Interviewer: How does an antibody grip a surface where prolines and glycines offer little side-chain chemistry, with charged and nonpolar groups scattered around them? That is the problem on this fibronectin type-III domain of human myomesin-3.

The target sequence is: PPYDVRASEVRATSLVLQWEPPLYMGAGPVTGYHVSFQEEGSEQWKPVTPGPISGTHLRVSDLQPGKSYVFQVQAMNSAGLGQPSMPTDPVLLEDK

The starting antibody Fv is: VH: EVQLVESGGGLVKPGGSLKLSCAASGFTFSDSWMSWVRQTPEKRLEWVAMIYEDGDSKYYPDSVKGRFTISRDNAKNTLYLQMSSLRSEDTAMYYCARFRQGQGLAYWGQGTLVTVSS VL: DIQMTQSPASQSASLGESVTITCLASQTVHQFVAWYQQKPGKSPQLLIYAANFLADGVPSRFSGSGSGTKFSFKISSLQAEDFVSYYCQQQFSRSWTFGGGTKLEIK

In silico complex, binder last:
């Protein structure tokens, strides 16, 4: 799975998420990543991206100020989606 | 409230060019992914282009790649679609659409009609 | 490209009935399927995302299910305003594709 998933550039309704590619590739090279989020206290994971992205960073938008969110990232290859990363610690949305 | 208003459609001959605009309001445009989706006269929906918030990452299906360019002006809250080498198959209603994170294409404009005929 | 085969192309039903629409993907799209409603003369409106989540403001009579290659969309207790067109869309691959649509007509 991807690792070192971390947030930066936190604004009132958005943040930048970054991660490292998985150390083990499995069935072949990574062809993309899927990012999911969860409001703190919720058990429900929702997709951030409508489809795979090719980079290892992403600006996540449409978040609510004053709320905390948890993120996870899955790598994709020719065999499909891999195991998700460790979730991040909760990230509080506030203007810096 | 989110508003997306397309303009720039019209009648154009095959091989011609046209630039569509989409004026956006009611959300932080500079943080949002944007897309163009078209609907043919046969009512088929076809994705046309997507652009990330920074304006550098752009994606197209093979059917329009090399002919269409999506772009954005974050200072003016405006999305564009530059179309060239137009074909009769490009005749459609063109919609500007905004991604809502977590939900995909949640907001759509009213569309602008492009007709390509001789 | 991943093909989305939507069926039926049209369906007749009466007020208060339930209907189910199906989309088959040519390869796995996991849970990444959206469903849209389109009223005549209007743009599409998102109803369901990620196979089974309701978009904001969508009545609970709409529901979705499925994963992998087979997806279902159901409208329970049909209302007059529901007799319009519906489309599925896969959002897993970078080349998004839509189903061919289903026109729902009042009997």
């Amino acid at each position: 799975p991807p690792y070192d998933v971390r947030a930066s550039e936190v604004r009132a309704t958005s943040l930048v998420l970054q991660w490292e590619p998985p150390l083990y590739m499995g069935a072949g090279p990574v062809t993309g990543y899927h990012v999911s989020f969860q409001e703190e206290g919720s058990e429900q994971w929702k997709p951030v991206t409508p489809g795979p992205i090719s980079g290892t960073h992403l600006r996540v938008s449409d978040l609510q100020p004053g709320k905390s969110y948890v993120f996870q990232v899955q790598a994709m290859n020719s065999a499909g989606l891999g195991q998700p990363s460790m979730p991040t610690d909760p990230v509080l949305l506030e203007d810096k | 409230e989110v508003q997306l208003v397309e303009s720039g459609g019209g009648l154009v001959k095959p091989g011609g060019s046209l630039k569509l605009s989409c004026a956006a309001s009611g959300f932080t445009f500079s943080d949002s992914w944007m897309s163009w989706v078209r609907q043919t006269p046969e009512k088929r929906l076809e994705w046309v282009a997507m652009i990330y918030e920074d304006g550098d990452s752009k994606y197209y299906p093979d059917s329009v790649k090399g002919r269409f360019t999506i772009s954005r002006d974050n200072a003016k809250n405006t999305l564009y679609l530059q179309m060239s080498s137009l074909r009769s198959e490009d005749t459609a209603m063109y919609y500007c659409a905004r991604f809502r994170q977590g939900q995909g294409l949640a907001y759509w404009g009213q569309g602008t009609l492009v007709t390509v005929s001789s | 490209d991943i093909q989305m085969t939507q069926s039926p192309a049209s369906q007749s039903a009466s007020l208060g009935e339930s209907v189910t629409i199906t989309c088959l993907a040519s390869q796995t799209v996991h849970q990444f399927v959206a469903w849209y409603q389109q009223k005549p003369g209007k743009s599409p409106q998102l109803l369901i995302y990620a196979a089974n989540f309701l978009a904001d403001g969508v009545p609970s009579r709409f529901s979705g299910s499925g994963s992998g290659t087979k997806f279902s969309f159901k409208i329970s207790s049909l209302q007059a305003e529901d007799f319009v067109s519906y489309y599925c869309q896969q959002q897993f691959s970078r080349s998004w594709t839509f189903g061919g649509g289903t026109k729902l007509e009042i009997k």

Designer: Shape, backbone hydrogen bonds and charge are all available. Structures and outcomes here are computed, not measured, with each binding change reflecting how a structure prediction model rates that variant's interface. Numbering is sequential along each chain. HC and LC mark the antibody's heavy and light chains; unmarked residues are the target's.

Interviewer: The first round is HC F99M, in CDR-H3, where the phenylalanine rests on P50. What happens?

Designer: It ranks about level with the start, which stays the running best. Methionine also lies against P50, so this contact apparently doesn't require a ring.

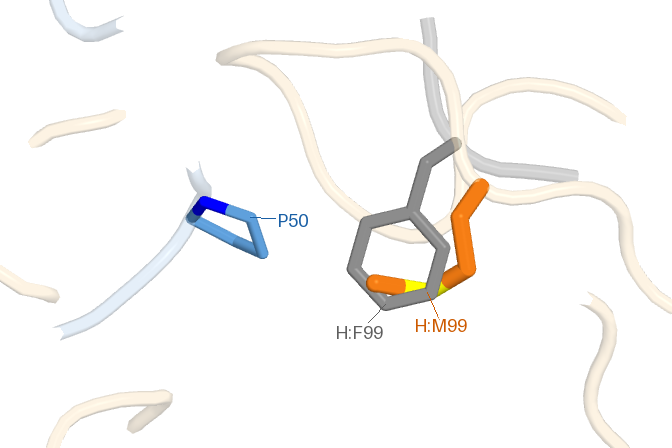
HC F99M beside P50, with the old side chain gray, the new one orange and target residues blue. Dashes in these pictures mark polar contacts in a single prediction; the description keeps to bonds found in a majority of the models.

Interviewer: What about LC F53Y? That CDR-L2 ring sits against Q44.

Designer: The variant is predicted to bind more weakly and is dropped. Tyrosine keeps Q44 and adds K46, so the contacts don't explain the decline.

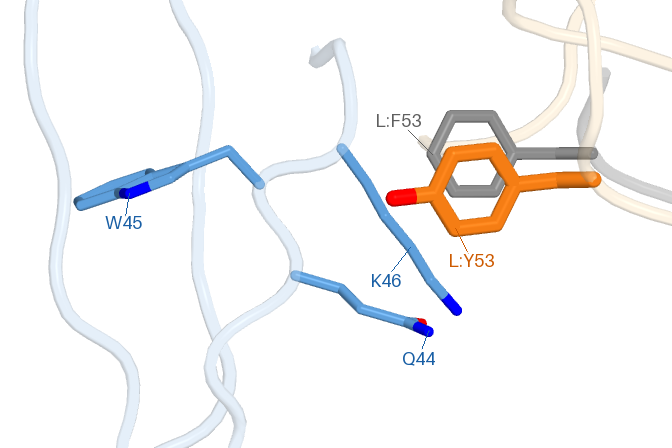
LC F53Y with Q44, W45 and K46.

Interviewer: Take HC F99L+G102R. The phenylalanine touches P50, and the CDR-H3 glycine shares a backbone hydrogen bond with P47.

Designer: The pair scores below the start. Arginine reaches F37, V48 and D62, bonding to the backbones of the latter two, but leucine only grazes P50 and HC Q101 loses its bond to D62. The new contacts may come at the expense of existing ones.

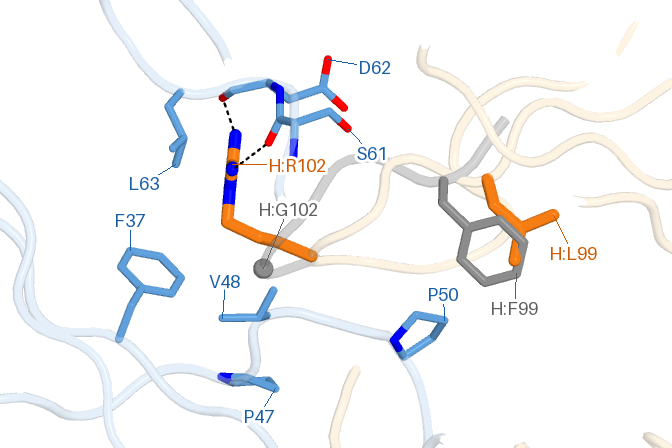
HC F99L+G102R with F37, P47, V48, P50 and D62.

Interviewer: In CDR-L3, LC Q91 lies on P50 and bonds backbone to backbone with G51. How does LC Q91R fare?

Designer: It ranks higher and becomes the running best. Arginine keeps P50 without the G51 bond, while HC G102 gains a backbone bond to V48 and LC F32 meets G51 and P52. With no salt bridge from the arginine, the benefit may lie in how neighbouring loops settle.

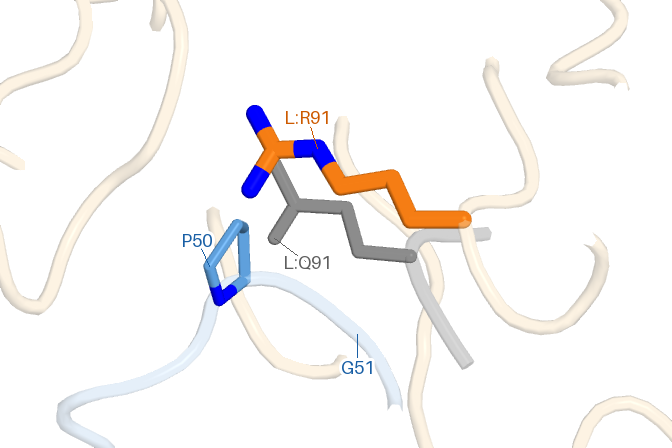
LC Q91R with P50 and G51.

Interviewer: And HC F99E with LC F53Y? The old rings contact, respectively, P50 and the stretch of Q44, K46 and P47.

Designer: That scores far below the running best, and the model cannot place the antibody reliably. A carboxylate against proline could be costly to strip of water, but the tyrosine was already unfavorable alone.

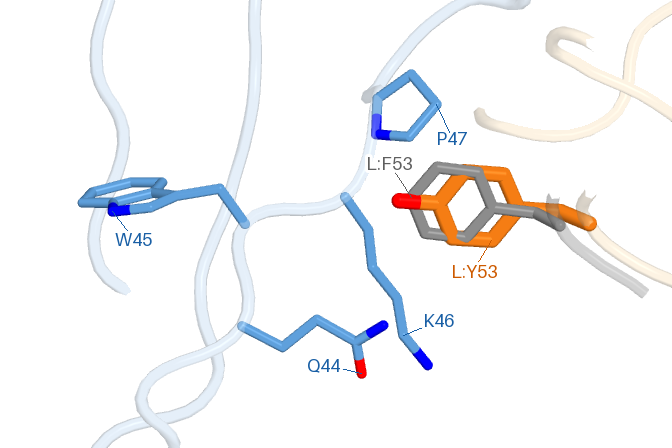
LC F53Y with Q44, W45, K46 and P47.

Interviewer: Suppose the arginine on P50 is shortened, with LC R91N?

Designer: Predicted binding is weaker, so arginine stays. Asparagine still touches P50, but HC D31 loses its salt bridge to R11 and its contacts with S14 and R59. Arginine outranks both amides, perhaps by influencing how the whole antibody sits.

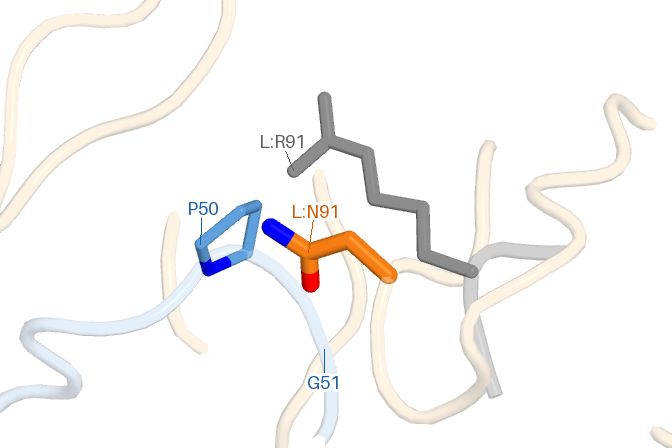
LC R91N with P50 and G51.

Interviewer: Consider HC W33I+R98H+F99R. The CDR-H1 tryptophan covers P50, I53 and L58, the arginine pairs with D62, and the phenylalanine meets P50.

Designer: The trio ranks far lower, with no dependable binding geometry. Removing two aromatic surfaces and a salt bridge plausibly costs too much, though no single mutation can be blamed.

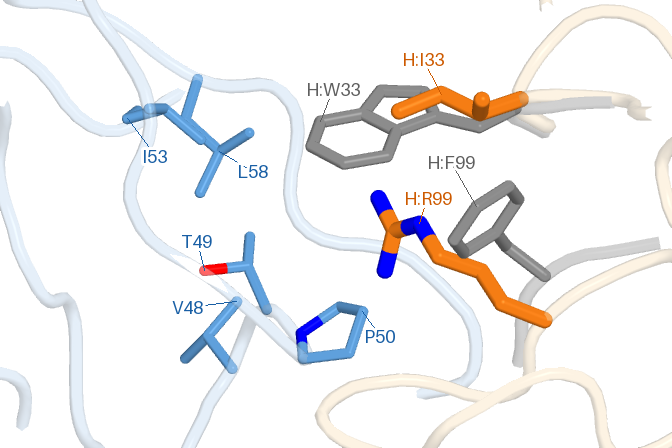
HC W33I+F99R with T49, P50, I53 and L58.

Interviewer: What of HC R100L with LC Y49Q? The arginine brushes D62, and the framework tyrosine rests on P47.

Designer: Together they are predicted to bind more weakly. Leucine contacts D62 but cannot complement its charge, glutamine only skims K46 and P47, and HC D31 again loses R11, S14 and R59. Either mutation could be responsible.

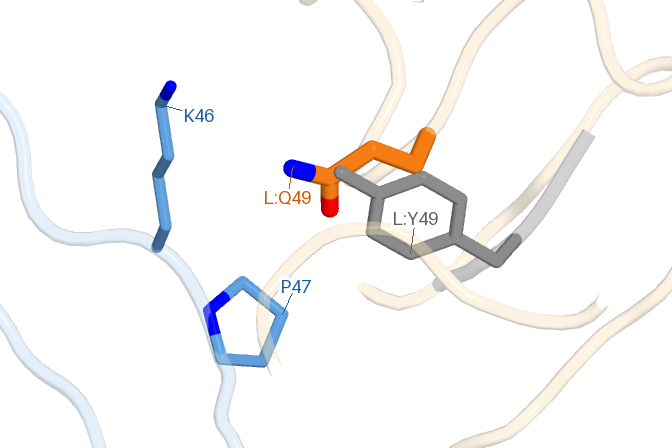
LC Y49Q with K46 and P47.

Interviewer: HC R98 forms a salt bridge with D62. What does HC R98Q do alone?

Designer: It scores below the running best. Glutamine makes no lasting target contact, suggesting that arginine's reach and positive charge matter beside this aspartate.

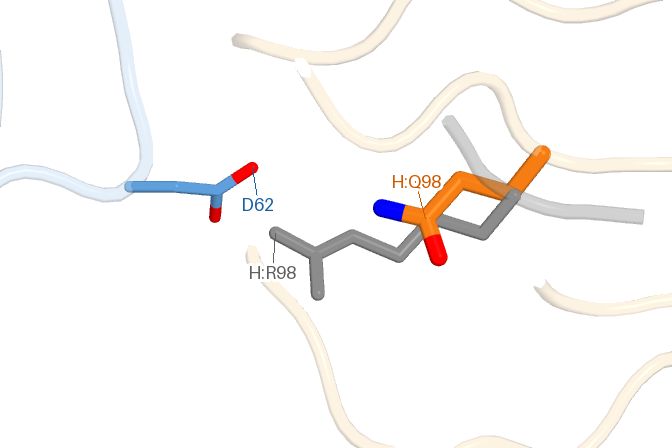
HC R98Q with D62.

Interviewer: Now HC Y59F with LC H30W+F92Y. The CDR-H2 tyrosine grazes S54, the CDR-L1 histidine touches G80, and the CDR-L3 phenylalanine meets P52 and M76.

Designer: This set ranks higher, and all three carry forward. Tryptophan spreads across M76, A79 and G80, LC Y92 keeps the old contacts, and HC F59 has no stable partner. A broad ring suits that nonpolar patch, although this round cannot apportion credit.

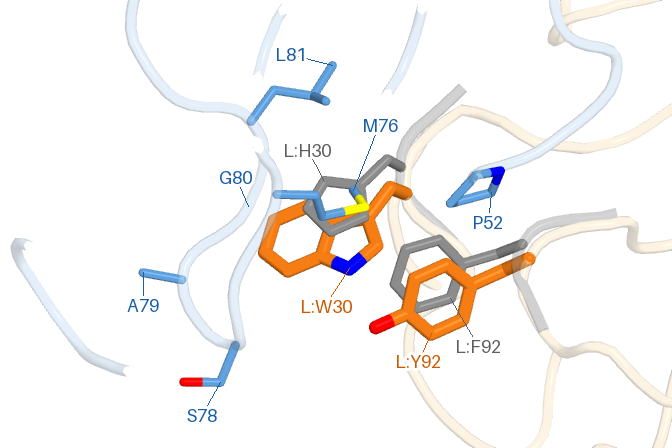
LC H30W+F92Y with P52, M76, A79, G80 and L81.

Interviewer: How about HC G102D with LC Y92P? The glycine bonds to the V48 backbone, and the tyrosine lies on P52 and M76.

Designer: They score far below the running best, leaving the placement uncertain. Aspartate may put charge into a close backbone contact, while proline could distort CDR-L3.

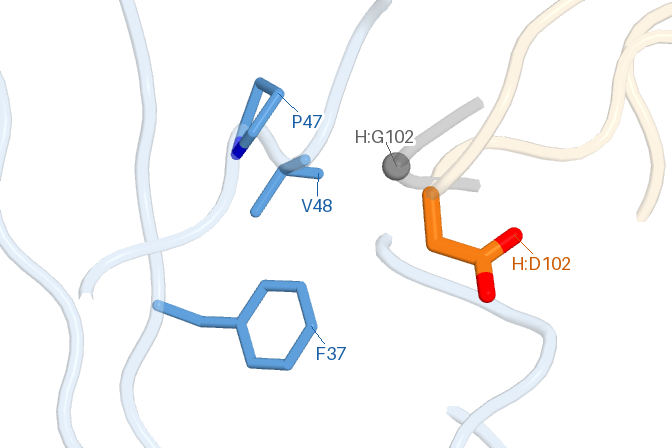
HC G102D with F37, P47 and V48.

Interviewer: LC F53S+Y92R replaces two rings, one against Q44, K46 and P47, the other against P52 and M76. The result?

Designer: Predicted binding is essentially unchanged, and the running best stands. Serine loses steady contact and arginine just reaches P52, while HC Q101 rearranges to meet F37. These rings may be dispensable, or changes elsewhere may compensate.

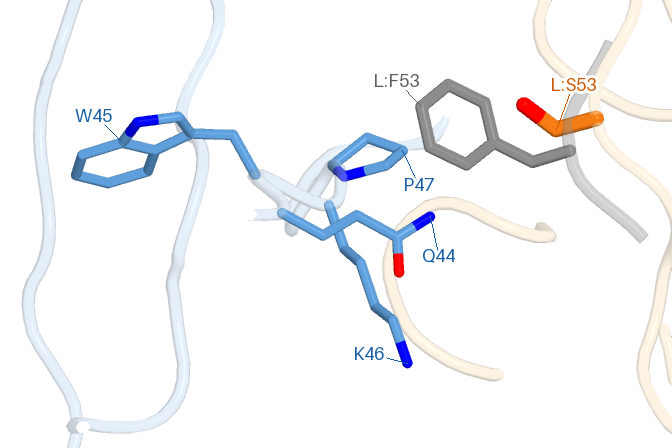
LC F53S with Q44, W45, K46 and P47.

Interviewer: What if only the framework tyrosine on P47 changes, with LC Y49R?

Designer: It ranks far lower, and no trustworthy complex emerges. An aromatic face probably suits the proline ring better than a charged chain, especially near the positive K46.

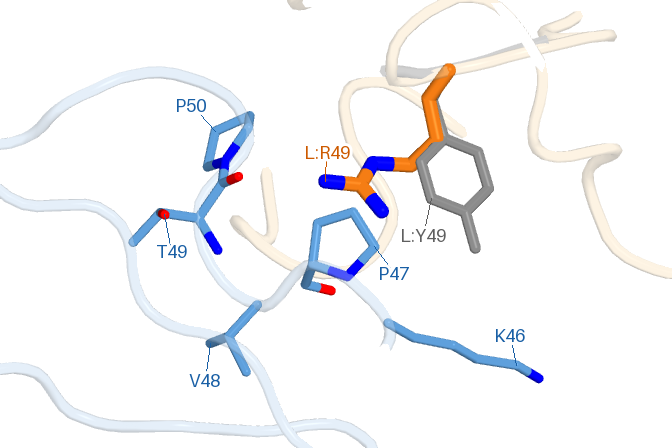
LC Y49R laid onto the earlier design's pose, with K46, P47 and V48.

Interviewer: LC W30H puts histidine back where tryptophan covers M76, A79 and G80. Does that matter?

Designer: The reversal is predicted to bind more weakly, so tryptophan remains. Histidine touches only L81. This isolates a contribution from the tryptophan, probably through its larger nonpolar face.

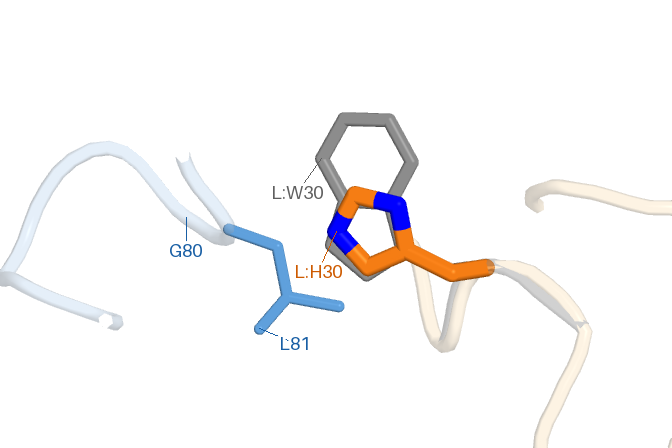
LC W30H with G80 and L81, the old binder laid onto the new pose.

Interviewer: Nearby in CDR-L1, LC F32 contacts H34, G51, P52 and M76. What comes of LC F32Y?

Designer: It scores above the running best and replaces it. Tyrosine retains that packing and adds a hydrogen bond to H34. The hydroxyl likely helps because the ring already sits beside a suitable partner.

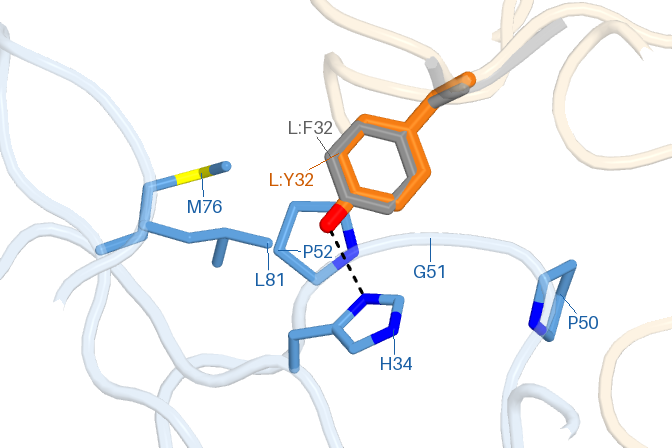
LC F32Y with H34, G51, P52 and M76.

Interviewer: And HC S32H+F99H? The CDR-H1 serine has no consistent contact, while the phenylalanine rests on P50.

Designer: The pair is predicted to bind more tightly, and both are kept. HC H32 hydrogen-bonds to S61, HC H99 lightly touches P50 and D62, and LC W96 picks up P50. The new bond is a plausible reason, but neither mutation is tested alone.

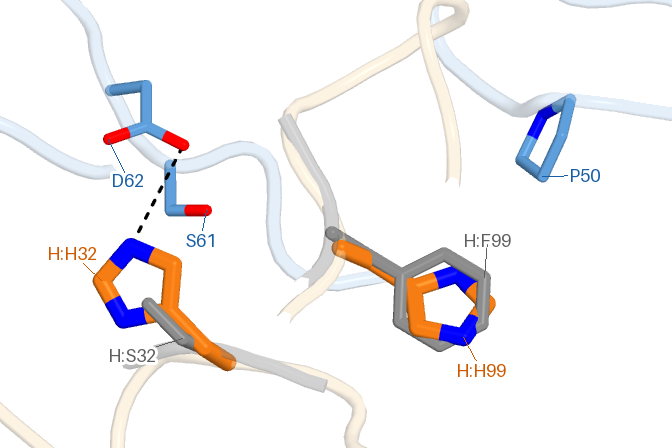
HC S32H+F99H with P50, S61 and D62.

Interviewer: Take HC Q101W with LC Y32L. The glutamine contacts F37 and D62 and bonds to the S61 and D62 backbones. The tyrosine bonds to H34 and covers G51, P52 and M76.

Designer: This ranks far lower, and the antibody shifts. Tryptophan meets P50, L58, S61 and D62, while leucine touches H34 and P47 without the hydrogen bond. LC W30 also leaves M76. Added bulk on one side and a lost ring on the other may upset the fit.

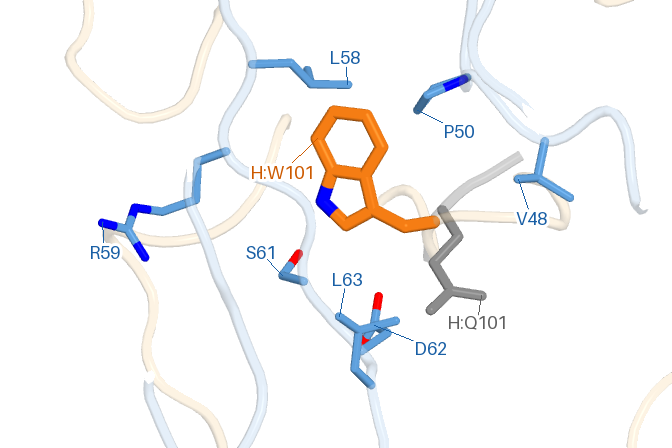
HC Q101W with P50, L58, S61 and D62.

Interviewer: What about HC G102L+G104A with LC R91M? HC G102 bonds to the P47 and V48 backbones, HC G104 skims P50, and the arginine lies on P50.

Designer: The combination scores far below the running best. Leucine merely brushes V48, with both backbone bonds gone, while alanine and methionine keep the old P50 contacts. CDR-H3 may need glycine to approach closely, though losing the arginine could also contribute.

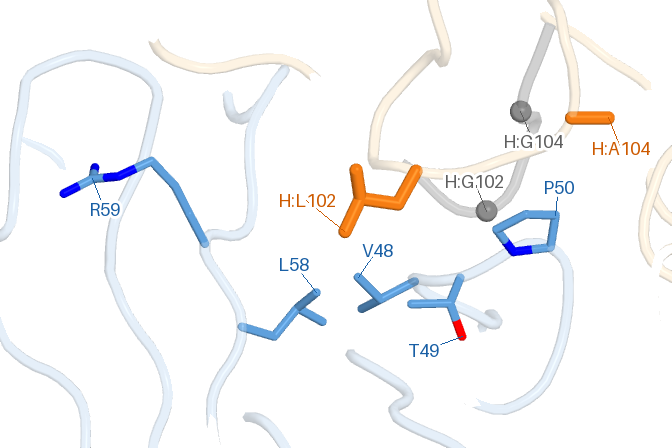
HC G102L+G104A with V48, T49 and P50, the old binder laid onto the new pose.

Interviewer: Which design comes out best overall?

Designer: The one carrying HC S32H+Y59F+F99H and LC H30W+F32Y+Q91R+F92Y. It ranks far above the start, with a confidently predicted interface.

Its sequence is: VH: EVQLVESGGGLVKPGGSLKLSCAASGFTFSDHWMSWVRQTPEKRLEWVAMIYEDGDSKFYPDSVKGRFTISRDNAKNTLYLQMSSLRSEDTAMYYCARHRQGQGLAYWGQGTLVTVSS VL: DIQMTQSPASQSASLGESVTITCLASQTVWQYVAWYQQKPGKSPQLLIYAANFLADGVPSRFSGSGSGTKFSFKISSLQAEDFVSYYCQQRYSRSWTFGGGTKLEIK

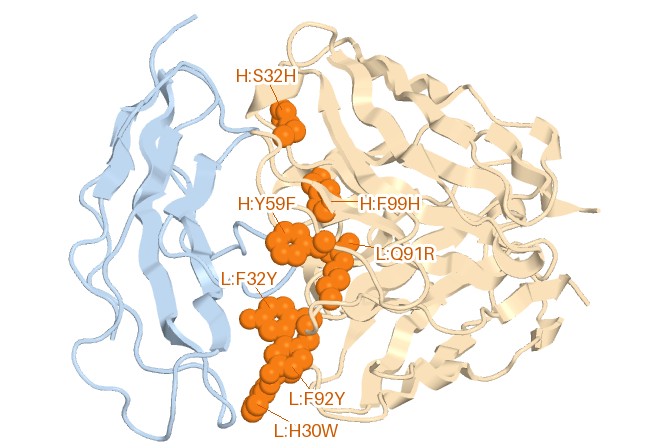
The whole final complex, with the target pale blue, the binder pale orange and side chains differing from the start as orange spheres.

Interviewer: So what does this target want from a binder?

Designer: The predictions favor aromatic faces on its prolines and nonpolar patches: LC Y49 on P47, tryptophan at LC 30 over M76, A79 and G80, and tyrosine at LC 32, which also bonds to H34. Around P50 they favor arginine at LC 91, with HC W33 and LC W96 supplying further packing.

At the polar edge, they favor HC R98 paired with D62. The best model also has HC R100 and HC Q101 engaging D62, HC H32 bonding to S61, and HC D31 pairing with R11, though none of those is tested alone.

HC 99, LC 53 and LC 92 tolerate some changes, although tyrosine at LC 53 is disfavored. The predictions argue against arginine at LC 49, neutralizing HC 98 or shrinking LC 30. They also favor keeping glycine at HC 102, against the P47 and V48 backbones: every variant replacing it ranks lower, albeit always alongside other mutations.